The target is an ATP-grasp domain-containing protein from Planctomycetota, or possibly one domain of it. Its binding site spans helices, strands and neighbouring loops.

Target sequence: MLYLQRFVQHPGYDIRILILDGQVLGSMKRISDTDFRTNVSRDARTDVHYPTATEVEYAQRAVACTGATLAGVDLLYDQAGELFVIEVNAVPGWRAFTRTTGIDVADQFVRWIEEHHG

Starting minibinder, 66 residues: MPIDPDLLEKVAKFLQRKSKEKKKRILKLYFSNGSEAIIEVDENGDVKFTLPDKDSMIKDVELLPQ

Backbone model:
């Protein structure tokens, strides 16, 4: 009973962490509505996320391997609770991230430009 | 669109502030796929964008003149 309940309670979300110049700018999670057996539009809720030290370390290492200055990192936990980096990307959906977290990504990038190249 | 329009707008406004001395200002974004975007503001504050066709991660930035 308990074993089956843990298996069924597998989290249905992923985590997006944005990295600017090697530092965490912010994070959100995208929570999938479980179980559409019909044709499903992509209805995912988003919430602000406060990443753990391990999540941050994984994201920072992943971005460092790409050499990107501004990137998003998508992570998830498998059924055993192991953390995986799924993708490093060009941050599709900046608007959703800004809406969810309150972090103005474009403004933060321009401020970074001014501080480092201005 | 390969670059978020909010980013383009904010970069343009930043460069317009820097061009108050009637100098042309240029910001180049270098992408991981080897392409680049160029945002230019001339002496009159007029903005020109030259954008790549494909999305990629921003790798580096160059602001001209320094």
């Amino acid at each position: 009973m308990l074993y089956l309940q843990r298996f069924v309670q597998h989290p249905g979300y992923d985590i997006r962490i944005l990295i600017l110049d090697g530092q965490v700018l912010g994070s959100m999670k995208r929570i999938s509505d479980t179980d559409f057996r019909t044709n499903v539009s992509r209805d995912a809720r988003t919430d602000v996320h406060y990443p753990t030290a391990t999540e941050v370390e994984y994201a920072q290492r992943a971005v460092a391997c790409t050499g990107a200055t501004l990137a998003g990192v998508d992570l998830l936990y498998d059924q055993a609770g192991e953390l995986f980096v799924i993708e490093v990307n060009a941050v599709p959906g900046w608007r959703a991230f800004t809406r969810t977290t309150g972090i103005d990504v474009a403004d933060q990038f321009v401020r970074w430009i001014e501080e480092h190249h201005g | 669109m390969p670059i978020d329009p909010d980013l383009l707008e904010k970069v343009a406004k930043f460069l317009q502030r820097k061009s108050k001395e009637k100098k042309k200002r240029i910001l180049k974004l270098y992408f991981s796929n080897g392409s680049e975007a160029i945002i230019e503001v001339d002496e009159n504050g007029d903005v020109k964008f030259t954008l790549p066709d494909k999305d990629s991660m921003i790798k580096d930035v160059e602001l001209l003149p320094q």

All structures and binding effects here are computed estimates that would need checking by experiment. Each variant is built on the running best and compared with it. Mutated residues are always the binder's, and the residues they touch are the target's.

Q: Lys18 grazes target Glu114 and Gly118, while Ile58 pairs its backbone with Thr69 and Leu70 and rests against Leu70 and Phe109. Should isoleucine in place of Lys18 and glutamine in place of Ile58 go into affinity maturation?

A: No, predicted binding falls sharply, with no reliable pose. Polar glutamine probably suits that greasy patch poorly.

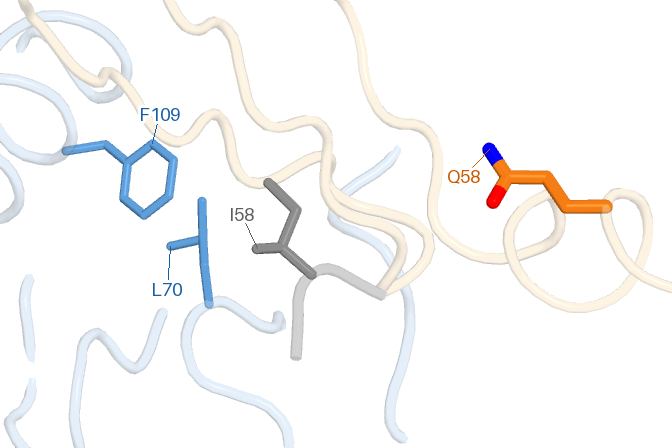
Glutamine in place of Ile58, overlaid on the earlier pose near Leu70 and Phe109 (old side chain gray, new orange, target blue). Dashes in these pictures mark polar contacts in a single prediction; only those that persist from model to model count as bonds in the text.

Q: Leu7 nestles against target Trp94, Ala106 and Phe109, and Ser56 brushes Ala90. How do glutamine in place of Leu7 and alanine in place of Ser56 affect recognition?

A: Predicted recognition suffers badly. Ala56 still brushes Ala90, but Gln7 keeps only Trp94. Lost hydrophobic packing likely outweighs a new salt bridge between binder Asp6 and target Arg95.

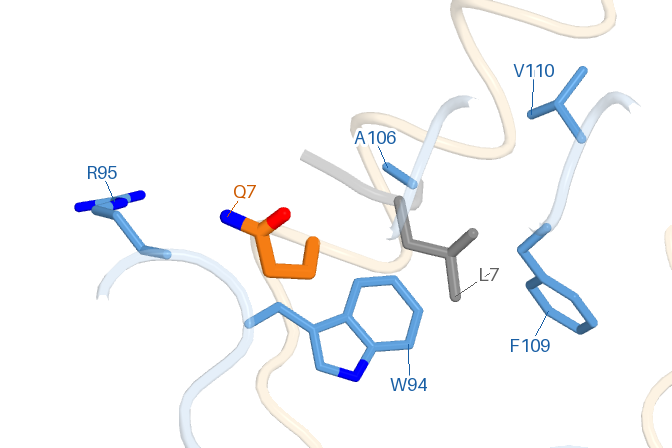
Glutamine in place of Leu7, with target Trp94, Ala106 and Phe109.

Q: Phe14 covers target Val110, Ile113 and Glu114, and Leu29 meets Phe109. Would tyrosine in place of Phe14 and glutamate in place of Leu29 hurt binding?

A: Yes, they are predicted to hurt greatly, leaving no convincing complex. Burying a charge against Phe109 is a plausible cause.

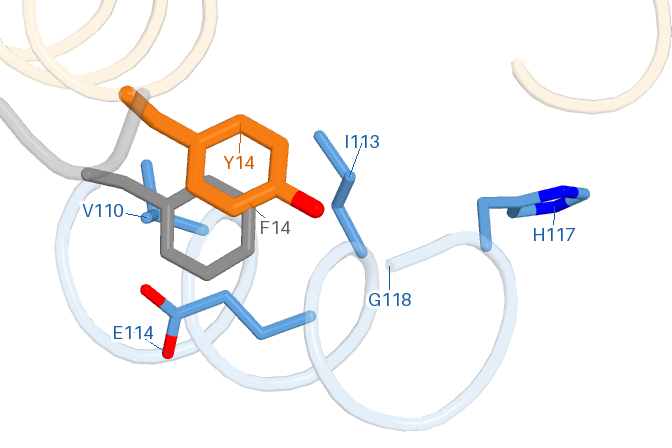
Tyrosine in place of Phe14, with target Val110, Ile113 and Glu114.

Q: Lys10 salt-bridges target Asp104 and touches Ala106 and Asp107, while Ile58 holds Leu70 and Phe109. Are phenylalanine in place of Lys10 and proline in place of Ile58 a help, a hindrance or neither?

A: A major predicted hindrance, with no dependable pose. Phenylalanine cannot form the salt bridge and proline lacks the backbone NH used in strand pairing, so either could be responsible.

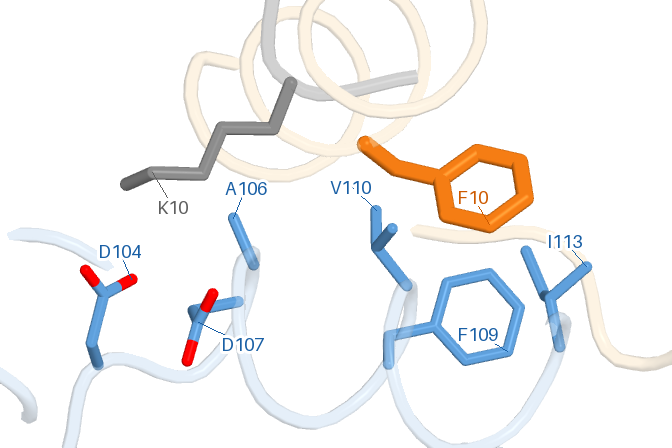
Phenylalanine in place of Lys10, overlaid on the earlier pose near target Asp104 and Asp107.

Q: Leu27 touches target Ile113, Ser56 grazes Ala90, Ile58 holds Leu70 and Phe109, and Val61 meets Phe109, Ile113 and His117. Do lysine in place of Leu27, arginine in place of Ser56, valine in place of Ile58 and glutamate in place of Val61 sacrifice binding strength?

A: Yes, much predicted strength is lost, and the binder's placement becomes uncertain. The hydrophobic surface around Ile113 probably disfavours charges.

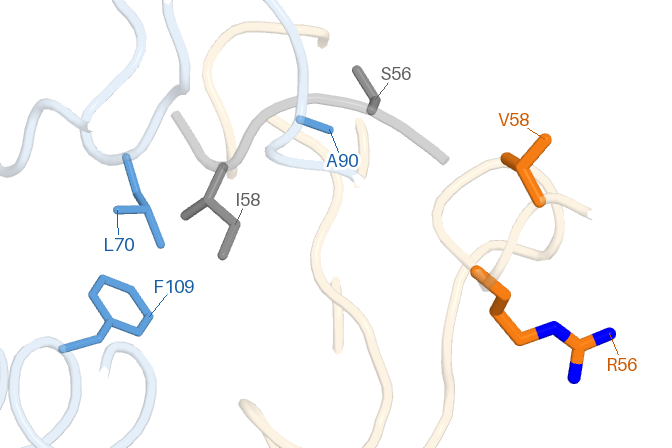
Valine in place of Ile58 and arginine in place of Ser56, overlaid on the earlier pose near target Leu70 and Ala90.

Q: Asp4 and Leu7 touch target Trp94, with Leu7 also reaching Ala106 and Phe109. Lys18 skims Glu114, and Leu27 meets Ile113. Should glutamate in place of Asp4, lysine in place of Leu7, phenylalanine in place of Lys18 and asparagine in place of Leu27 go forward?

A: No, they seem to undermine modelled binding severely, and no trustworthy pose emerges. Making two packing leucines polar is the likeliest problem.

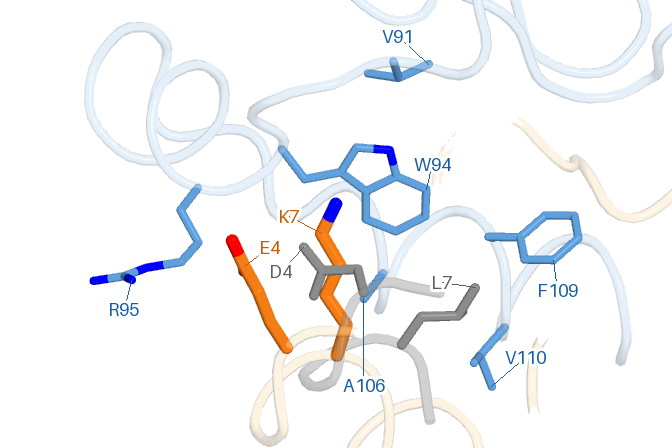
Lysine in place of Leu7 and glutamate in place of Asp4, overlaid on the earlier pose near target Trp94 and Phe109.

Q: Phe14 and Val61 both lean on the target helix around Ile113. What do histidine in place of Phe14 and tyrosine in place of Val61 do to recognition?

A: Predicted recognition suffers heavily, without a credible pose. Histidine may be too polar here, or tyrosine too bulky.

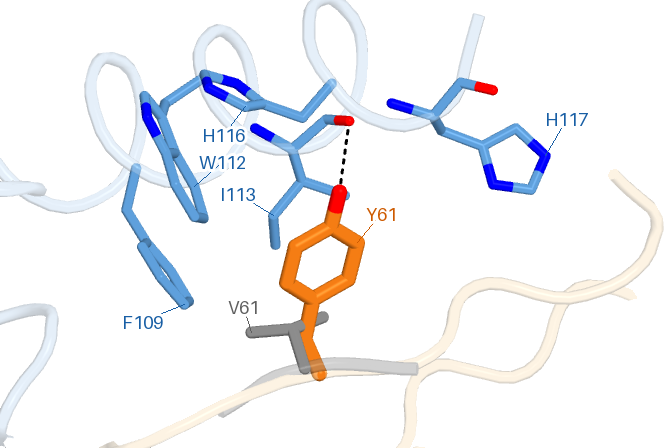
Tyrosine in place of Val61, with target Phe109, Ile113 and His117.

Q: Asp6 touches target Ala106 near like-charged Asp104, Leu7 and Leu29 share Phe109, and Ser56 grazes Ala90. Would arginine in place of Asp6, methionine in place of Leu7, phenylalanine in place of Leu29 and alanine in place of Ser56 hurt binding?

A: Yes, they are predicted to hurt. Phe29 and Ala56 keep their contacts, but Arg6 approaches like-charged Arg95, and Met7 touches Trp94 and Val105 while losing Ala106 and Phe109. Either shift could matter.

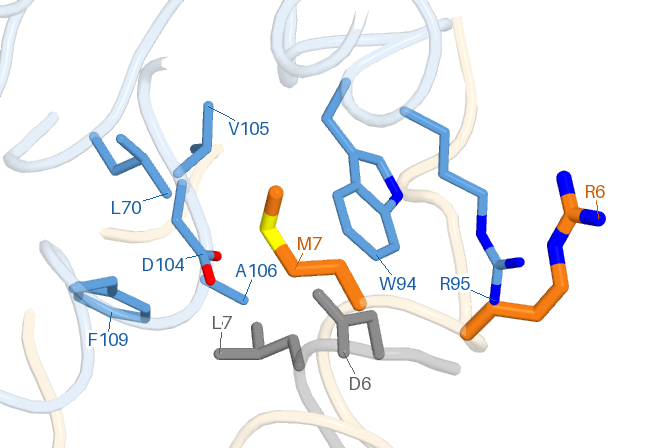
Methionine in place of Leu7 and arginine in place of Asp6, with target Trp94, Arg95 and Val105.

Q: Asp55 has no steady partner, while Met57 lies across target Thr66, Ala68, Ala71 and Val88 through Ala90. What is the verdict on isoleucine in place of Asp55 and proline in place of Met57?

A: A predicted help, and this variant becomes the running best. Ile55 settles against Ala90, Pro57 gives up Thr66 and Ala68, and binder Met1 gains target Pro92. Added hydrophobic contact and a stiffer loop may both contribute.

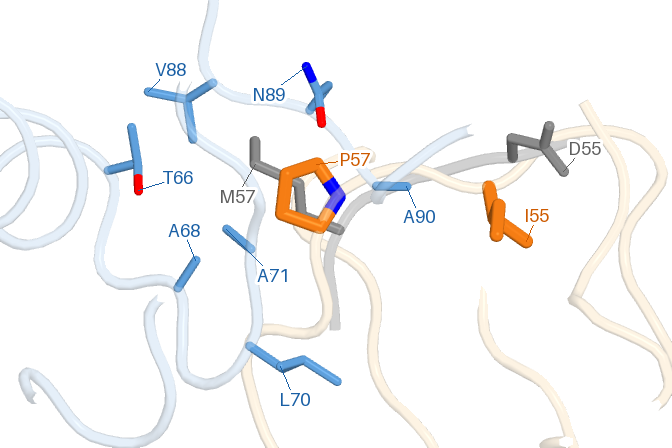
Proline in place of Met57 and isoleucine in place of Asp55, with target Ala71, Val88 and Ala90.

Q: Met1 covers target Ala90 through Pro92, Val11 grazes Val110, Ile55 meets Ala90, and Ile58 holds Leu70 and Phe109. Do phenylalanine in place of Met1, serine in place of Val11 and valine in place of both Ile55 and Ile58 sacrifice strength?

A: Yes, predicted strength drops. Val58 and Ser11 keep their contacts, but Phe1 has no steady partner and Val55 hardly reaches Ala90, suggesting that thinner packing there is costly.

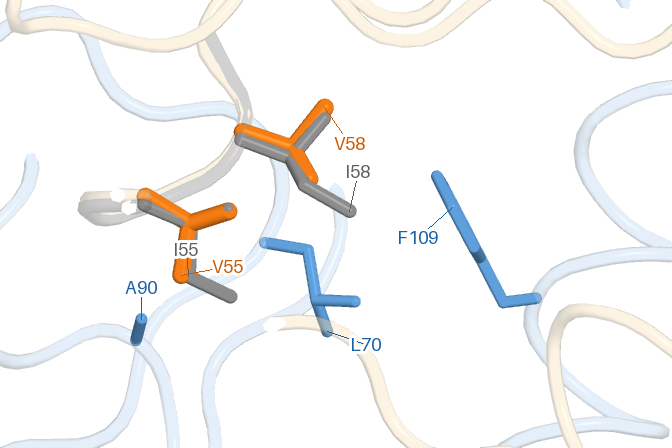
Valine in place of Ile58 and Ile55, with target Leu70, Ala90 and Phe109.

Q: Asp4 rests on target Trp94, and Ser32 skims Ala68. Should proline in place of Asp4 and threonine in place of Ser32 join the maturation round?

A: Yes, they seem to boost modelled binding, and both enter the running best. Pro4 keeps Trp94 and Thr32 sits against Ala68. Binder Asp6 gains a hydrogen bond to Trp94, though binder Lys10 loses Asp107. Proline's nonpolar ring and threonine's extra methyl plausibly suit their partners better.

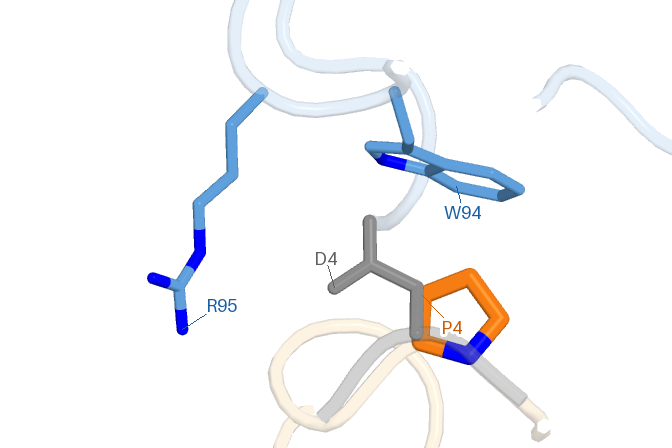
Proline in place of Asp4, with target Trp94 and Arg95.

Q: Asp6 now hydrogen-bonds to target Trp94 near Asp104, and Leu29 meets Phe109. How do glutamate in place of Asp6 and lysine in place of Leu29 affect recognition?

A: Predicted recognition suffers greatly, with no reliable pose. As with glutamate at binder position 29, a charge beside Phe109 is the suspect.

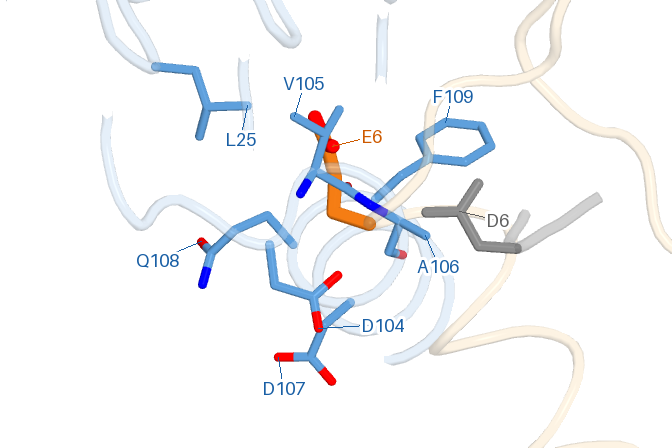
Glutamate in place of Asp6, overlaid on the earlier pose near target Asp104 and Ala106.

Q: Met1 covers target Ala90 through Pro92, Asp6 bonds to Trp94, Val11 grazes Val110, and Asp60 skims Thr69. Would glutamine in place of Met1, glutamate in place of Asp6, isoleucine in place of Val11 and serine in place of Asp60 hurt binding?

A: No, they are predicted to help, making this the running best. Gln1 hydrogen-bonds to the Ala90 backbone, the other three touch only lightly, and binder Lys10 gains a salt bridge to target Asp107. Those bonds, plus less repulsion from Asp104, may explain the gain. Since Glu6 is tolerated here, Lys29 probably sank the previous variant.

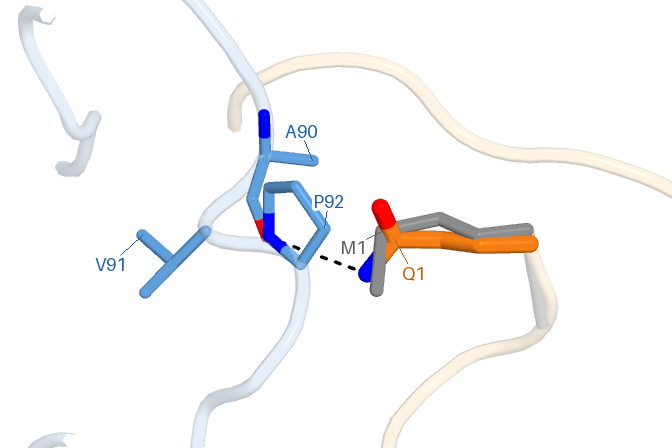
Glutamine in place of Met1, with target Ala90, Val91 and Pro92.

Q: Ser56 grazes target Ala90, and Ile58 holds Leu70 and Phe109. Is leucine in place of both Ser56 and Ile58 a help, a hindrance or neither?

A: A large predicted hindrance. Both positions keep their contacts, while binder Gln1 and Val61 lose packing against Ala90 and Ile113, respectively. These small changes do not readily explain such a drop.

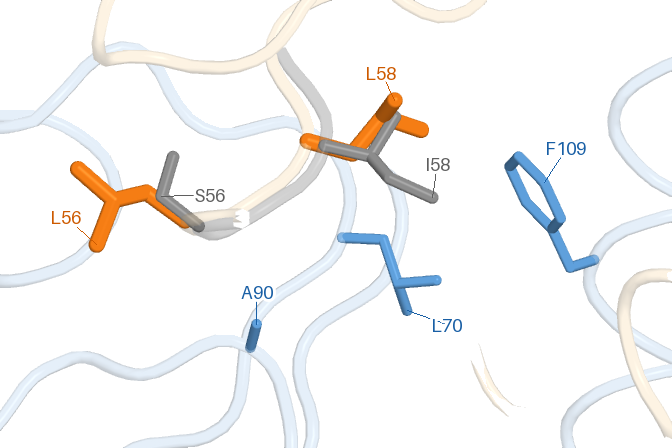
Leucine in place of Ile58 and Ser56, with target Leu70, Ala90 and Phe109.

Q: Gln1 bonds to target Ala90, Leu7 meets Ala106 and Phe109, Lys59's backbone bonds to Thr69, and Leu63 touches His117. Do asparagine in place of Gln1, isoleucine in place of both Leu7 and Lys59, and alanine in place of Leu63 sacrifice strength?

A: Yes, predicted strength falls steeply, although Ile7 adds Trp94 and Ile59 keeps its backbone bond. Asn1 loses its hydrogen bond, Ala63 scarcely reaches His117, and binder Thr32 leaves Ala68. Shorter side chains may be to blame, but contacts gained elsewhere blur the picture.

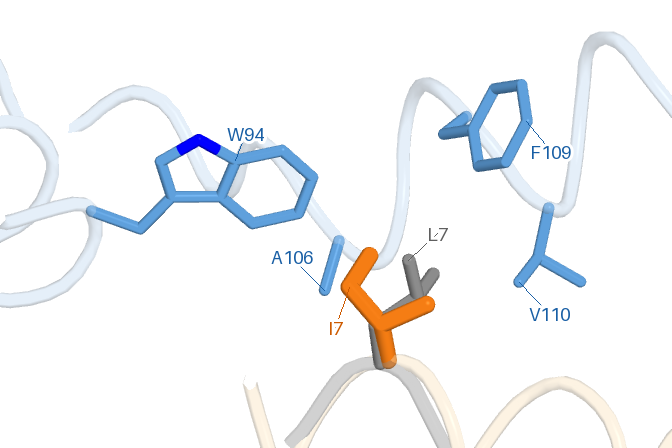
Isoleucine in place of Leu7, with target Trp94, Ala106 and Phe109.

Q: Leu29 meets target Phe109, Ile55 touches Ala90, Pro57 covers Ala71 and Val88 through Ala90, and Leu63 touches His117. Should tyrosine in place of Leu29, proline in place of Ile55, leucine in place of Pro57 and phenylalanine in place of Leu63 go forward?

A: No, predicted binding is far weaker, and the pose shifts. Tyr29 only grazes Phe109, Pro55 disengages, Leu57 trades Ala71 and Val88 for Thr66 and Ala68, and Phe63 moves to Ile113. Binder Leu7 also loses Phe109, so uncovering that ring may be the main cost.

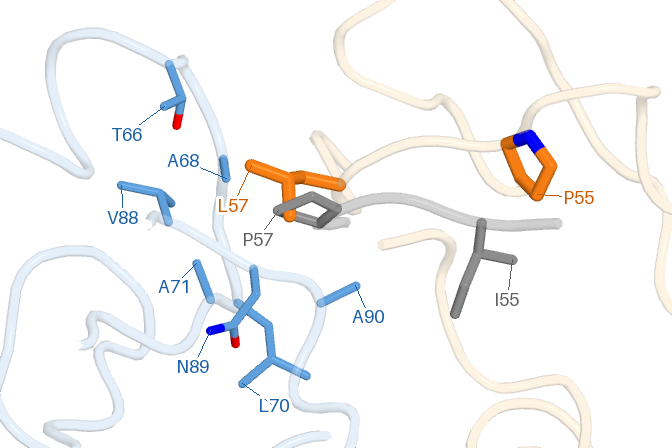
Leucine in place of Pro57 and proline in place of Ile55, with target Thr66, Ala68 and Ala90.

The best design overall carries the mutations to Gln1, Pro4, Glu6, Ile11, Thr32, Ile55, Pro57 and Ser60. It is predicted to bind far better than the start, with a confidently modelled interface.

Final sequence: QPIPPELLEKIAKFLQRKSKEKKKRILKLYFTNGSEAIIEVDENGDVKFTLPDKISPIKSVELLPQ

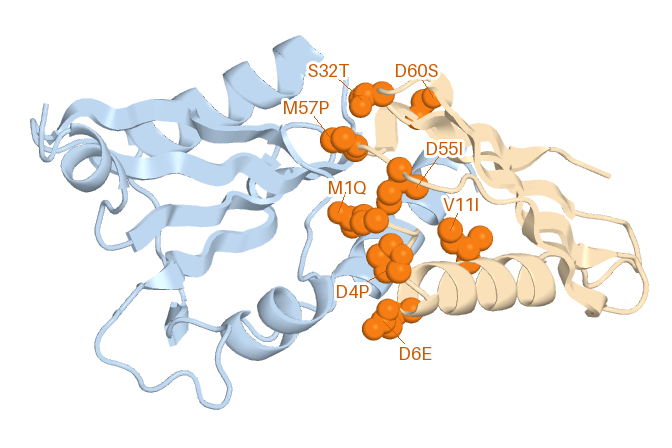
The final complex, with the target pale blue, the binder pale orange and side chains that differ from the start as orange spheres.

The predictions favour a binder that covers target Leu70, Phe109 and Ile113 with well-fitted hydrophobic side chains: Leu7 and Phe14 from its helix, and Leu27, Leu29, Ile58 and Val61 from its strands. Binder Leu63 extends that surface to target His117, the backbone of Ile58 and Lys59 pairs with the target strand at Thr69 and Leu70, and positive Lys10 complements target Asp104 and Asp107.

Around the rim, they favour binder Ile55, Pro57 and a hydrogen-bonding Gln1 near target Ala90, Pro4 against target Trp94, and Thr32 against target Ala68. These mutations arrive in groups, so none earns sole credit. The predictions argue against charged or polar groups in the hydrophobic centre, shorter side chains at the rim, and replacing binder Ile58, since every variant that does so fares worse, even with valine or leucine.